Researcher: The target is a CHAP domain-containing protein from Paucilactobacillus nenjiangensis.

Target sequence: MSAYAAKYNVSIDDIVKANKLADANLIIAGESIEIPDSSASAEDTAATTGSTHVSADSAGNAYAWGQCTWYVKTVASWAGNHWGNGNQWGASAAAEGFTVNSTPAAGTIVSFAGGQSVGGWPADASYGHVAYVKSYNAANNTITISQGGLGFSSPAGPNEQTISAADLTYIHQ

Starting minibinder: SKLTPEQREQARKYLEQFQKFLDNGFDEDTFEDELEDFDGEFRSLMKYRFKKAKKNGKKYKKKMKKMFKKQREEIQKMLEAD

In silico complex, binder last:
Amino acid sequence: MSAYAAKYNVSIDDIVKANKLADANLIIAGESIEIPDSSASAEDTAATTGSTHVSADSAGNAYAWGQCTWYVKTVASWAGNHWGNGNQWGASAAAEGFTVNSTPAAGTIVSFAGGQSVGGWPADASYGHVAYVKSYNAANNTITISQGGLGFSSPAGPNEQTISAADLTYIHQ
Amino acid sequence: SKLTPEQREQARKYLEQFQKFLDNGFDEDTFEDELEDFDGEFRSLMKYRFKKAKKNGKKYKKKMKKMFKKQREEIQKMLEAD
């Protein structure tokens, strides 16, 4: 049973729903799920985003220490300080006019939906996950990501992992 | 400094929480209760690592202890360097 049940993260979703009644993040998880269907990966968005787009709310780092979002903010200072949980970053960035698509590229932020595999381990069902894309290898369609947070070998970051680039959400500067 | 006062306090509180895990010895009942106090990615990552460590043999408590000691060590070094 199957990749489909794991893709929808059925049992983790039930836990997330119960917890989100207390946490008020349910709508945000839904937004992250809805973004991928645009599949703008065929567009020239990576070529047109430029390296100078900076969130109007980017100064400092307002994320809680110990979260993956805190780490990514330290290495992608152009990200907004109130983009929410990792799985909300795609929608938040898009609302600020950043290009968000399924096209991997070095220098992007990769966002994982709740329960989505991060190269073998599942992103948190409620909060998802974010990481910084250091490089993309087109020969085998992999990205090398840099990430941080409690539970990684270096909680403050960096921690590197090479994973499949397929079916992920990328936020281009 | 890379940390606001609030972020430093968040990191400091994790040192206390990790020591509580180490004191409790990673019993399944105690471990899951302590994880419920964490939100987000840490809880998910530690549930995954705990389940994987248990599948890999009877030394899982030693492996978890080493991992949590490393968490504390790295946080302490970060706070001292900041």
């Amino acid at each position: 049973m199957s990749a489909y049940a794991a893709k929808y993260n059925v049992s983790i979703d039930d836990i997330v729903k119960a917890n989100k009644l207390a946490d008020a993040n349910l709508i945000i998880a839904g937004e992250s799920i809805e973004i991928p269907d645009s599949s703008a990966s065929a567009e020239d968005t990576a070529a047109t985003t430029g390296s100078t787009h900076v969130s109007a709310d980017s100064a400092g780092n307002a994320y809680a220490w110990g979260q993956c979002t805190w780490y990514v903010k330290t290495v992608a200072s152009w990200a907004g300080n109130h983009w929410g949980n990792g799985n909300q970053w795609g929608a938040s960035a898009a609302a600020e006019g950043f290009t968000v698509n399924s096209t991997p590229a070095a220098g992007t932020i990769v966002s994982f939906a709740g329960g989505q595999s991060v190269g073998g381990w599942p992103a948190d069902a409620s909060y998802g996950h974010v990481a910084y894309v250091k490089s993309y290898n087109a020969a085998n369609n992999t990205i090398t990501i840099s990430q941080g947070g409690l539970g990684f070998s270096s909680p403050a970051g960096p921690n590197e992992q090479t994973i499949s680039a397929a079916d992920l959400t990328y936020i281009h500067q | 400094s890379k940390l606001t006062p609030e972020q430093r306090e968040q990191a400091r509180k994790y040192l206390e929480q990790f020591q509580k895990f180490l004191d409790n010895g990673f019993d399944e009942d105690t471990f899951e209760d302590e994880l419920e106090d964490f939100d987000g990615e840490f809880r998910s990552l530690m549930k995954y690592r705990f389940k994987k460590a248990k599948k890999n043999g009877k030394k899982y408590k030693k492996k978890m202890k080493k991992m949590f000691k490393k968490q504390r060590e790295e946080i302490q070094k970060m706070l001292e360097a900041d």

Modeller: All structures and binding outcomes here are computed predictions, not measurements.

Researcher: What do the binder swaps Asp39Glu and Arg49Lys do?

Modeller: They bring a predicted gain, and this variant becomes the current lead. In helix 3, Lys49 keeps arginine's hydrogen bond to the backbone of the target's Gly151. Loop residue Glu39 gives up aspartate's contact with the target's Tyr127. Both swaps preserve charge, and the contacts don't explain the gain.

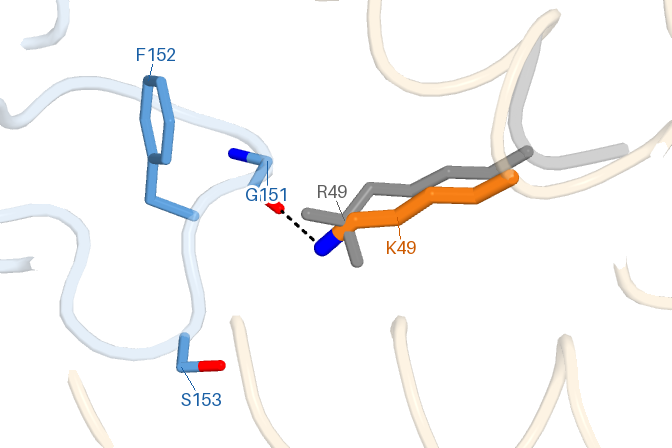
Arg49Lys near the target's Gly151, Phe152 and Ser153, with the old side chain gray, the new one orange and target residues blue. Here and below, any dashes link polar atoms that lie close in one sampled model; the discussion ignores those that don't recur across predictions.

Researcher: How about Glu41Pro with Gln76Lys?

Modeller: Computed binding goes down, so the lead stays. Glu41, in helix 3, lies against the target's Cys68 and hydrogen-bonds to its His129, whereas proline touches the target's Gln67 and Tyr127. Losing that polar side chain may be the cost. Position 76, in helix 4, makes no lasting contact either way.

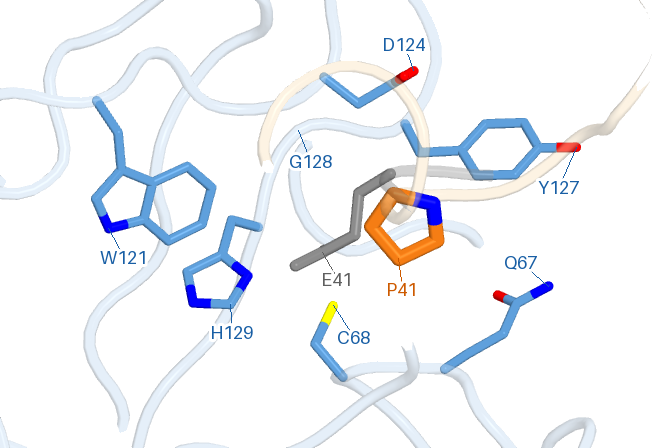
Glu41Pro with target residues including Gln67, Cys68, Tyr127 and His129.

Researcher: And Phe18His with Leu45Val?

Modeller: The pair underperforms in silico and is dropped. In helix 1, histidine loses Phe18's hydrophobic contact with the target's Leu150. In helix 3, the shorter Val45 still reaches the target's Trp121, Gly151 and Phe152. The binder also shifts position, and either swap could be responsible.

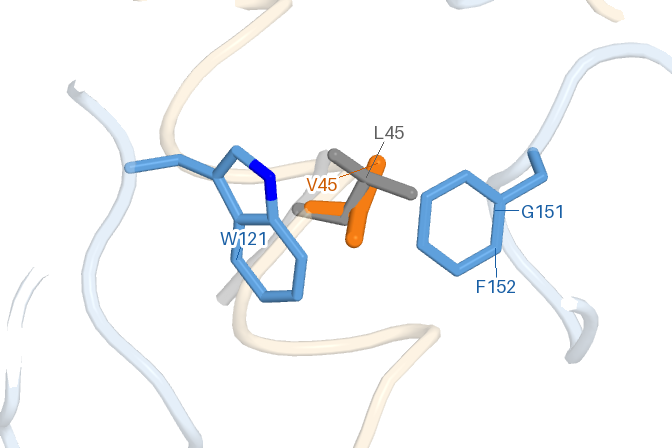
Leu45Val by the target's Trp121, Gly151 and Phe152, with the old binder overlaid on the new pose.

Researcher: What happens with Gln7Leu and Tyr14Ile?

Modeller: Predicted affinity is far lower, and neither is kept. In helix 1, Gln7 hydrogen-bonds to the backbone of the target's Asn61 and Tyr63, which leucine's side chain cannot do. Both original residues also rest against the target's Trp65. The replacements lose it, though Ile14 retains the target's Leu150. The binder moves, suggesting that these contacts help seat the helix.

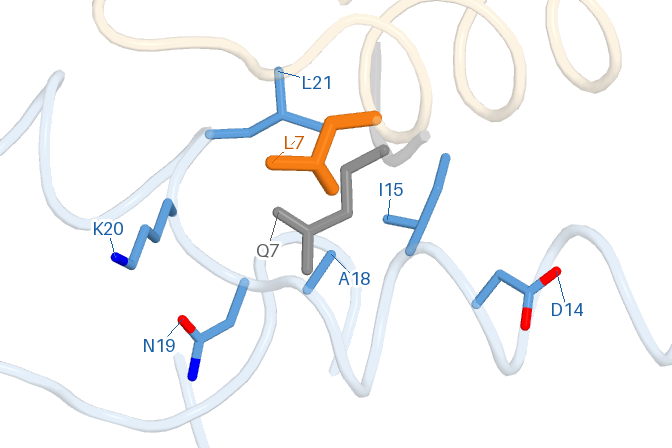
Gln7Leu with target residues including Asp14, Ile15, Asn19 and Leu21, with the old binder overlaid on the new pose.

Researcher: What about Phe38Met and Phe42Asn?

Modeller: This variant is expected to be a stronger binder and takes over as the current lead. Phe42, in helix 3, lies against the target's Leu150 and Gly151. Asparagine stays against Leu150 and hydrogen-bonds to its backbone, so a small amide may suit this loop. Position 38, in helix 2, only grazes that leucine before and after. The binder's Glu41 also trades its bond to the target's His129 for one to the Cys68 backbone. Neither swap can take sole credit.

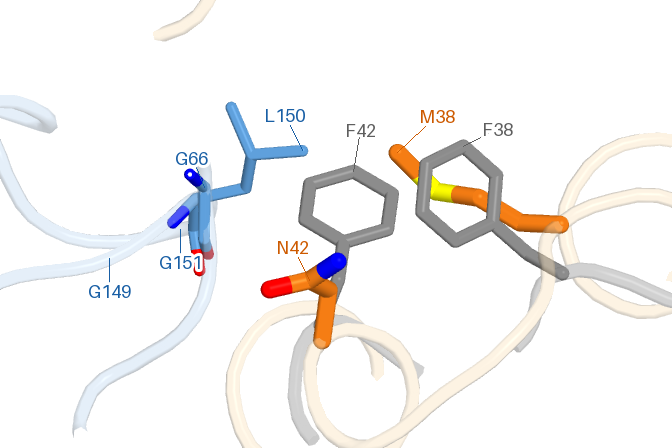
Phe42Asn and Phe38Met near the target's Gly66, Gly149, Leu150 and Gly151.

Researcher: How do Leu3Val and Leu45Ile fare?

Modeller: They give a large predicted loss, leaving the lead unchanged. Leu3, in the opening loop, nestles against the target's Trp65 and Trp70, and valine holds neither. The binder's Gln10 and Ala11 lose their hold on Trp65 too. Since Ile45 keeps leucine's partners, the loosened tryptophan patch is the likelier cause.

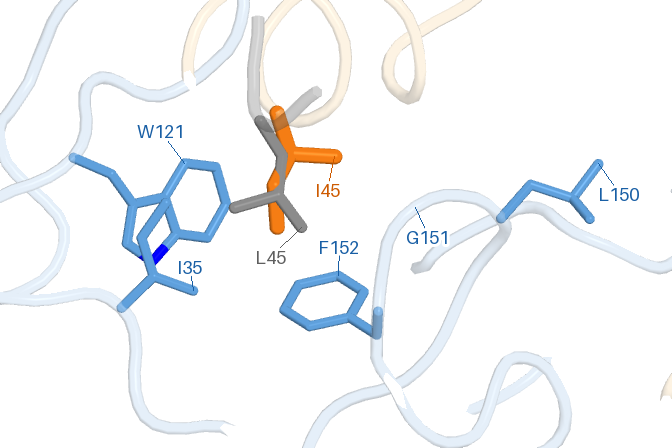
Leu45Ile beside the target's Trp121, Leu150, Gly151 and Phe152.

Researcher: Suppose Glu41Pro is paired with Phe18Leu?

Modeller: Predicted affinity is lower, so both are set aside. Leu18 loses the ring's contact with the target's Leu150. Pro41 still touches the target's Gln67, Cys68 and Tyr127, but lacks glutamate's hydrogen bond to the Cys68 backbone. Both proline variants remove a hydrogen bond here, although neither isolates its effect.

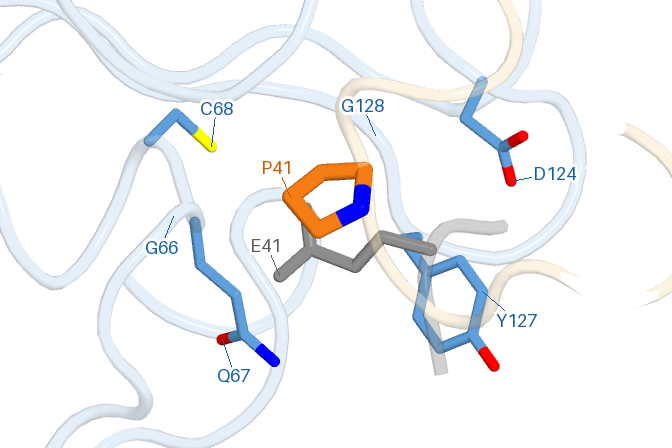
Glu41Pro with target residues including Gln67, Cys68 and Tyr127.

Researcher: What comes of Tyr14Met with Leu45Tyr?

Modeller: Computed binding goes down sharply, and the lead stands. Like isoleucine, Met14 keeps the target's Leu150 but loses its Trp65, suggesting that tyrosine's broad ring is better at spanning them. Tyr45 touches the same residues as leucine, so any cost of its bulk isn't evident from those contacts.

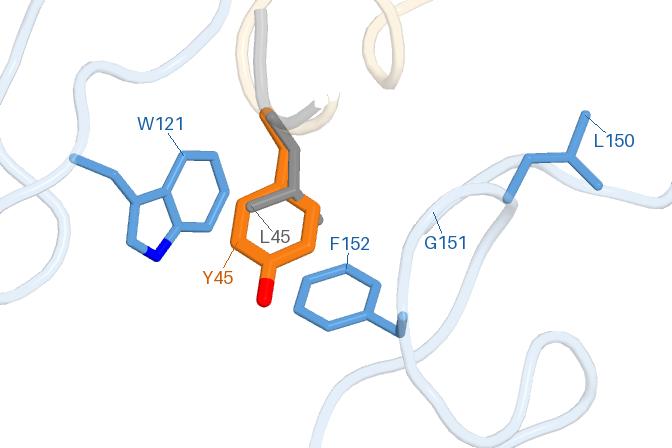
Leu45Tyr against the target's Trp121, Leu150, Gly151 and Phe152.

Researcher: And Gln10Met plus Gly40Val?

Modeller: The result is a predicted loss, and neither carries forward. Gln10, in helix 1, contacts the target's Ala64 and hydrogen-bonds to its Trp65 backbone. Methionine lacks the amide and only brushes Ala64. Loop position 40 stays marginal. The binder's Gln7 and Ala11 also slip off Trp65, so the amide may steady its neighbours.

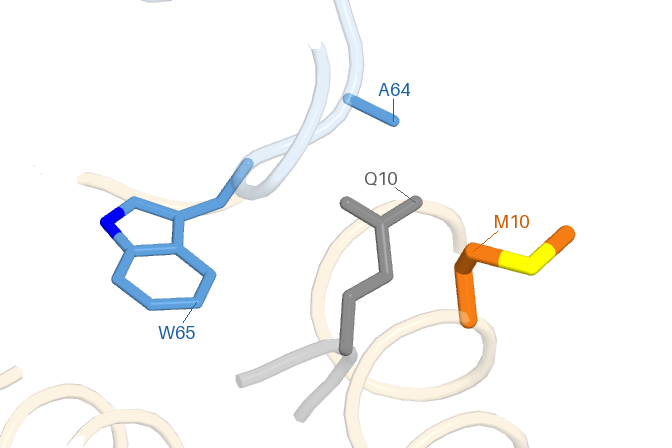
Gln10Met beside the target's Ala64 and Trp65.

Researcher: What do Gln7Ala and Tyr48Arg do?

Modeller: This variant is expected to be a much weaker binder and is discarded. Ala7 loses glutamine's hydrogen bonds and only skims the target's Trp65. In helix 3, Tyr48 rests on the target's Gly120 and Trp121, while arginine just grazes its Pro122. A flexible, charged chain is probably a poor substitute for the ring.

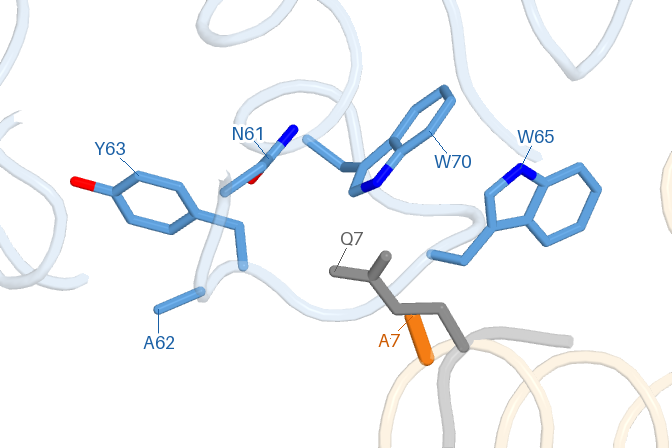
Gln7Ala with target residues including Asn61, Tyr63 and Trp65.

Researcher: How about Glu34Phe and Asp37Lys?

Modeller: Together they outperform the current lead in silico and replace it. Neither helix 2 position holds a steady target contact, before or after. Nearby, the binder's Met38 settles against the target's Leu150, and its Glu41 switches its hydrogen bond from the target's Cys68 backbone to that of Gly86. Removing acidic side chains might alter the local fold or electrostatics, but that is inference.

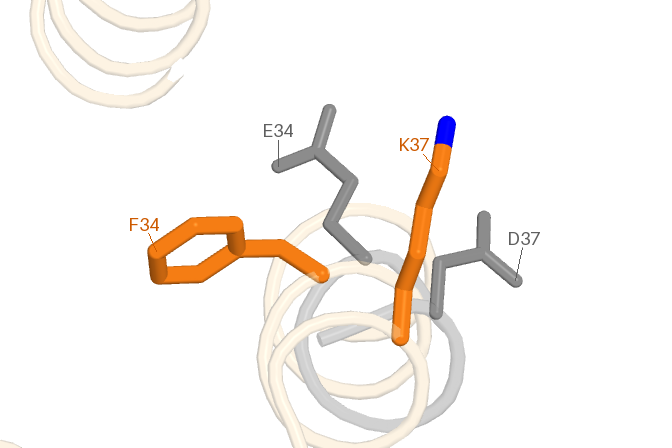
Glu34Phe and Asp37Lys, with the old binder overlaid on the new pose and no target residue close enough to draw.

Researcher: What about Glu6Lys and Glu16Lys?

Modeller: Predicted affinity is about the same, and the lead is retained. These helix 1 positions stay clear of the target with either charge, so added positive charge isn't a general recipe.

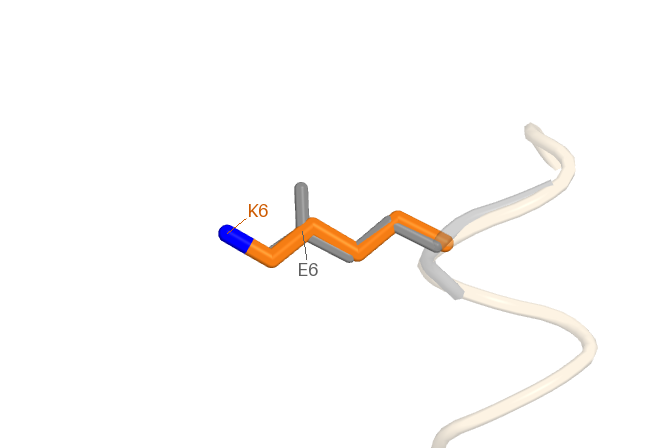
Glu6Lys, with no target residue close enough to draw.

Researcher: And Lys70Asn with Met78Val?

Modeller: Computed binding is essentially unchanged, so these helix 4 swaps aren't adopted. Asn70 hydrogen-bonds to the backbone of the target's Ser153, which lysine only brushes. Val78 keeps the target's Trp65 but loses its Ala156, and the binder's Phe18 and Ile75 also shed contacts. The changes may cancel, or each may matter little.

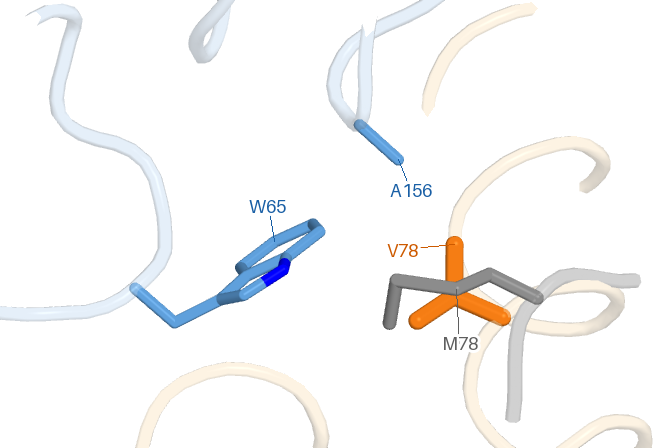
Met78Val near the target's Trp65 and Ala156.

Researcher: How do Gln7Glu and Phe18Tyr compare?

Modeller: They underperform in silico, so the lead holds. Glu7 touches the target's Trp65 and hydrogen-bonds to its Trp70, but loses the bonds to the Asn61 and Tyr63 backbone. A carboxylate cannot donate hydrogen bonds as an amide does. Tyr18 only grazes the target's Leu150 and Gly151, so its added hydroxyl may also cost something.

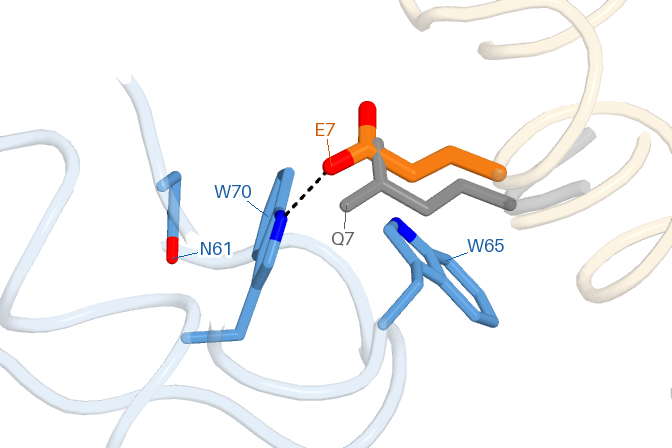
Gln7Glu near the target's Asn61, Trp65 and Trp70, with the old binder overlaid on the new pose.

Researcher: What happens with Glu39Met and Ile75Arg?

Modeller: The predicted loss is large, and both are dropped. No reliable bound arrangement emerges, so the new contacts are unknown. In the lead, Glu39 is peripheral, while Ile75 in helix 4 sits against the target's Trp65 and Pro155. Putting a long, charged chain in that hydrophobic spot is the more plausible cause.

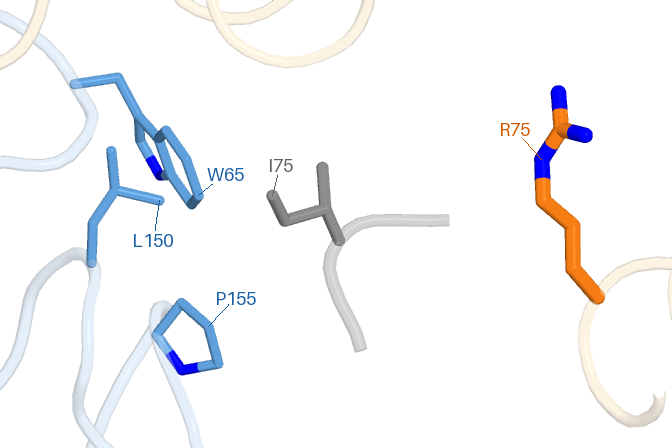
Ile75Arg by the target's Trp65, Leu150 and Pro155, with the variant overlaid on the earlier design's pose.

Researcher: Which design comes out best overall?

Modeller: The one carrying Glu34Phe, Asp37Lys, Phe38Met, Asp39Glu, Phe42Asn and Arg49Lys. Its predicted affinity is far higher than the starting design's, and its interface is modelled with confidence.

Final sequence: SKLTPEQREQARKYLEQFQKFLDNGFDEDTFEDFLEKMEGENRSLMKYKFKKAKKNGKKYKKKMKKMFKKQREEIQKMLEAD

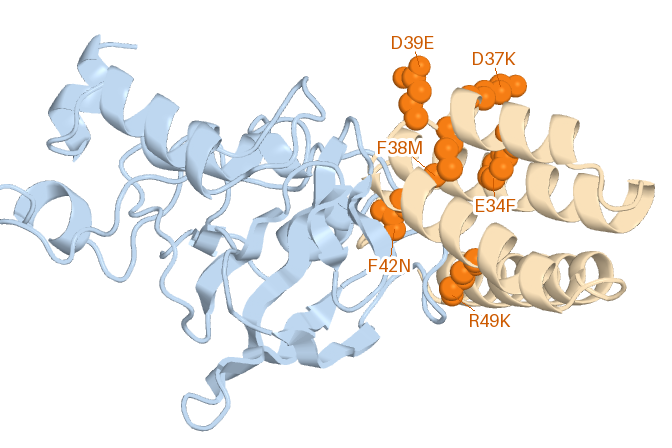
The final complex, with the target pale blue, the binder pale orange and side chains that differ from the start as orange spheres.

Researcher: So what does this target want from a binder?

Modeller: The predictions favor surrounding the target's Trp65 with the binder's hydrophobic Leu3, Ala11, Ile75 and Met78, with Tyr14 bridging to the target's Leu150. The binder's Phe18, Met38 and Met46 also cover that leucine, while its Leu45 and aromatic Tyr48 meet the target's Trp121.

They also favor polar side chains facing exposed target backbone. Binder amides do much of this: Gln7 at the target's Asn61 and Tyr63, Gln10 at Trp65, Asn42 at Cys68, Gly148 and Leu150, and Gln71 at Gly151 and Phe152. The binder's Glu41 and Lys49 add backbone bonds, and its Arg43 forms a salt bridge with the target's Asp124.

Because the swaps come in pairs, the cautions are tentative. The predictions argue against removing the binder's amides at 7 and 10, shortening Leu3, replacing Tyr14, Phe18 or Leu45, and placing proline at 41 or arginine at 48 or 75.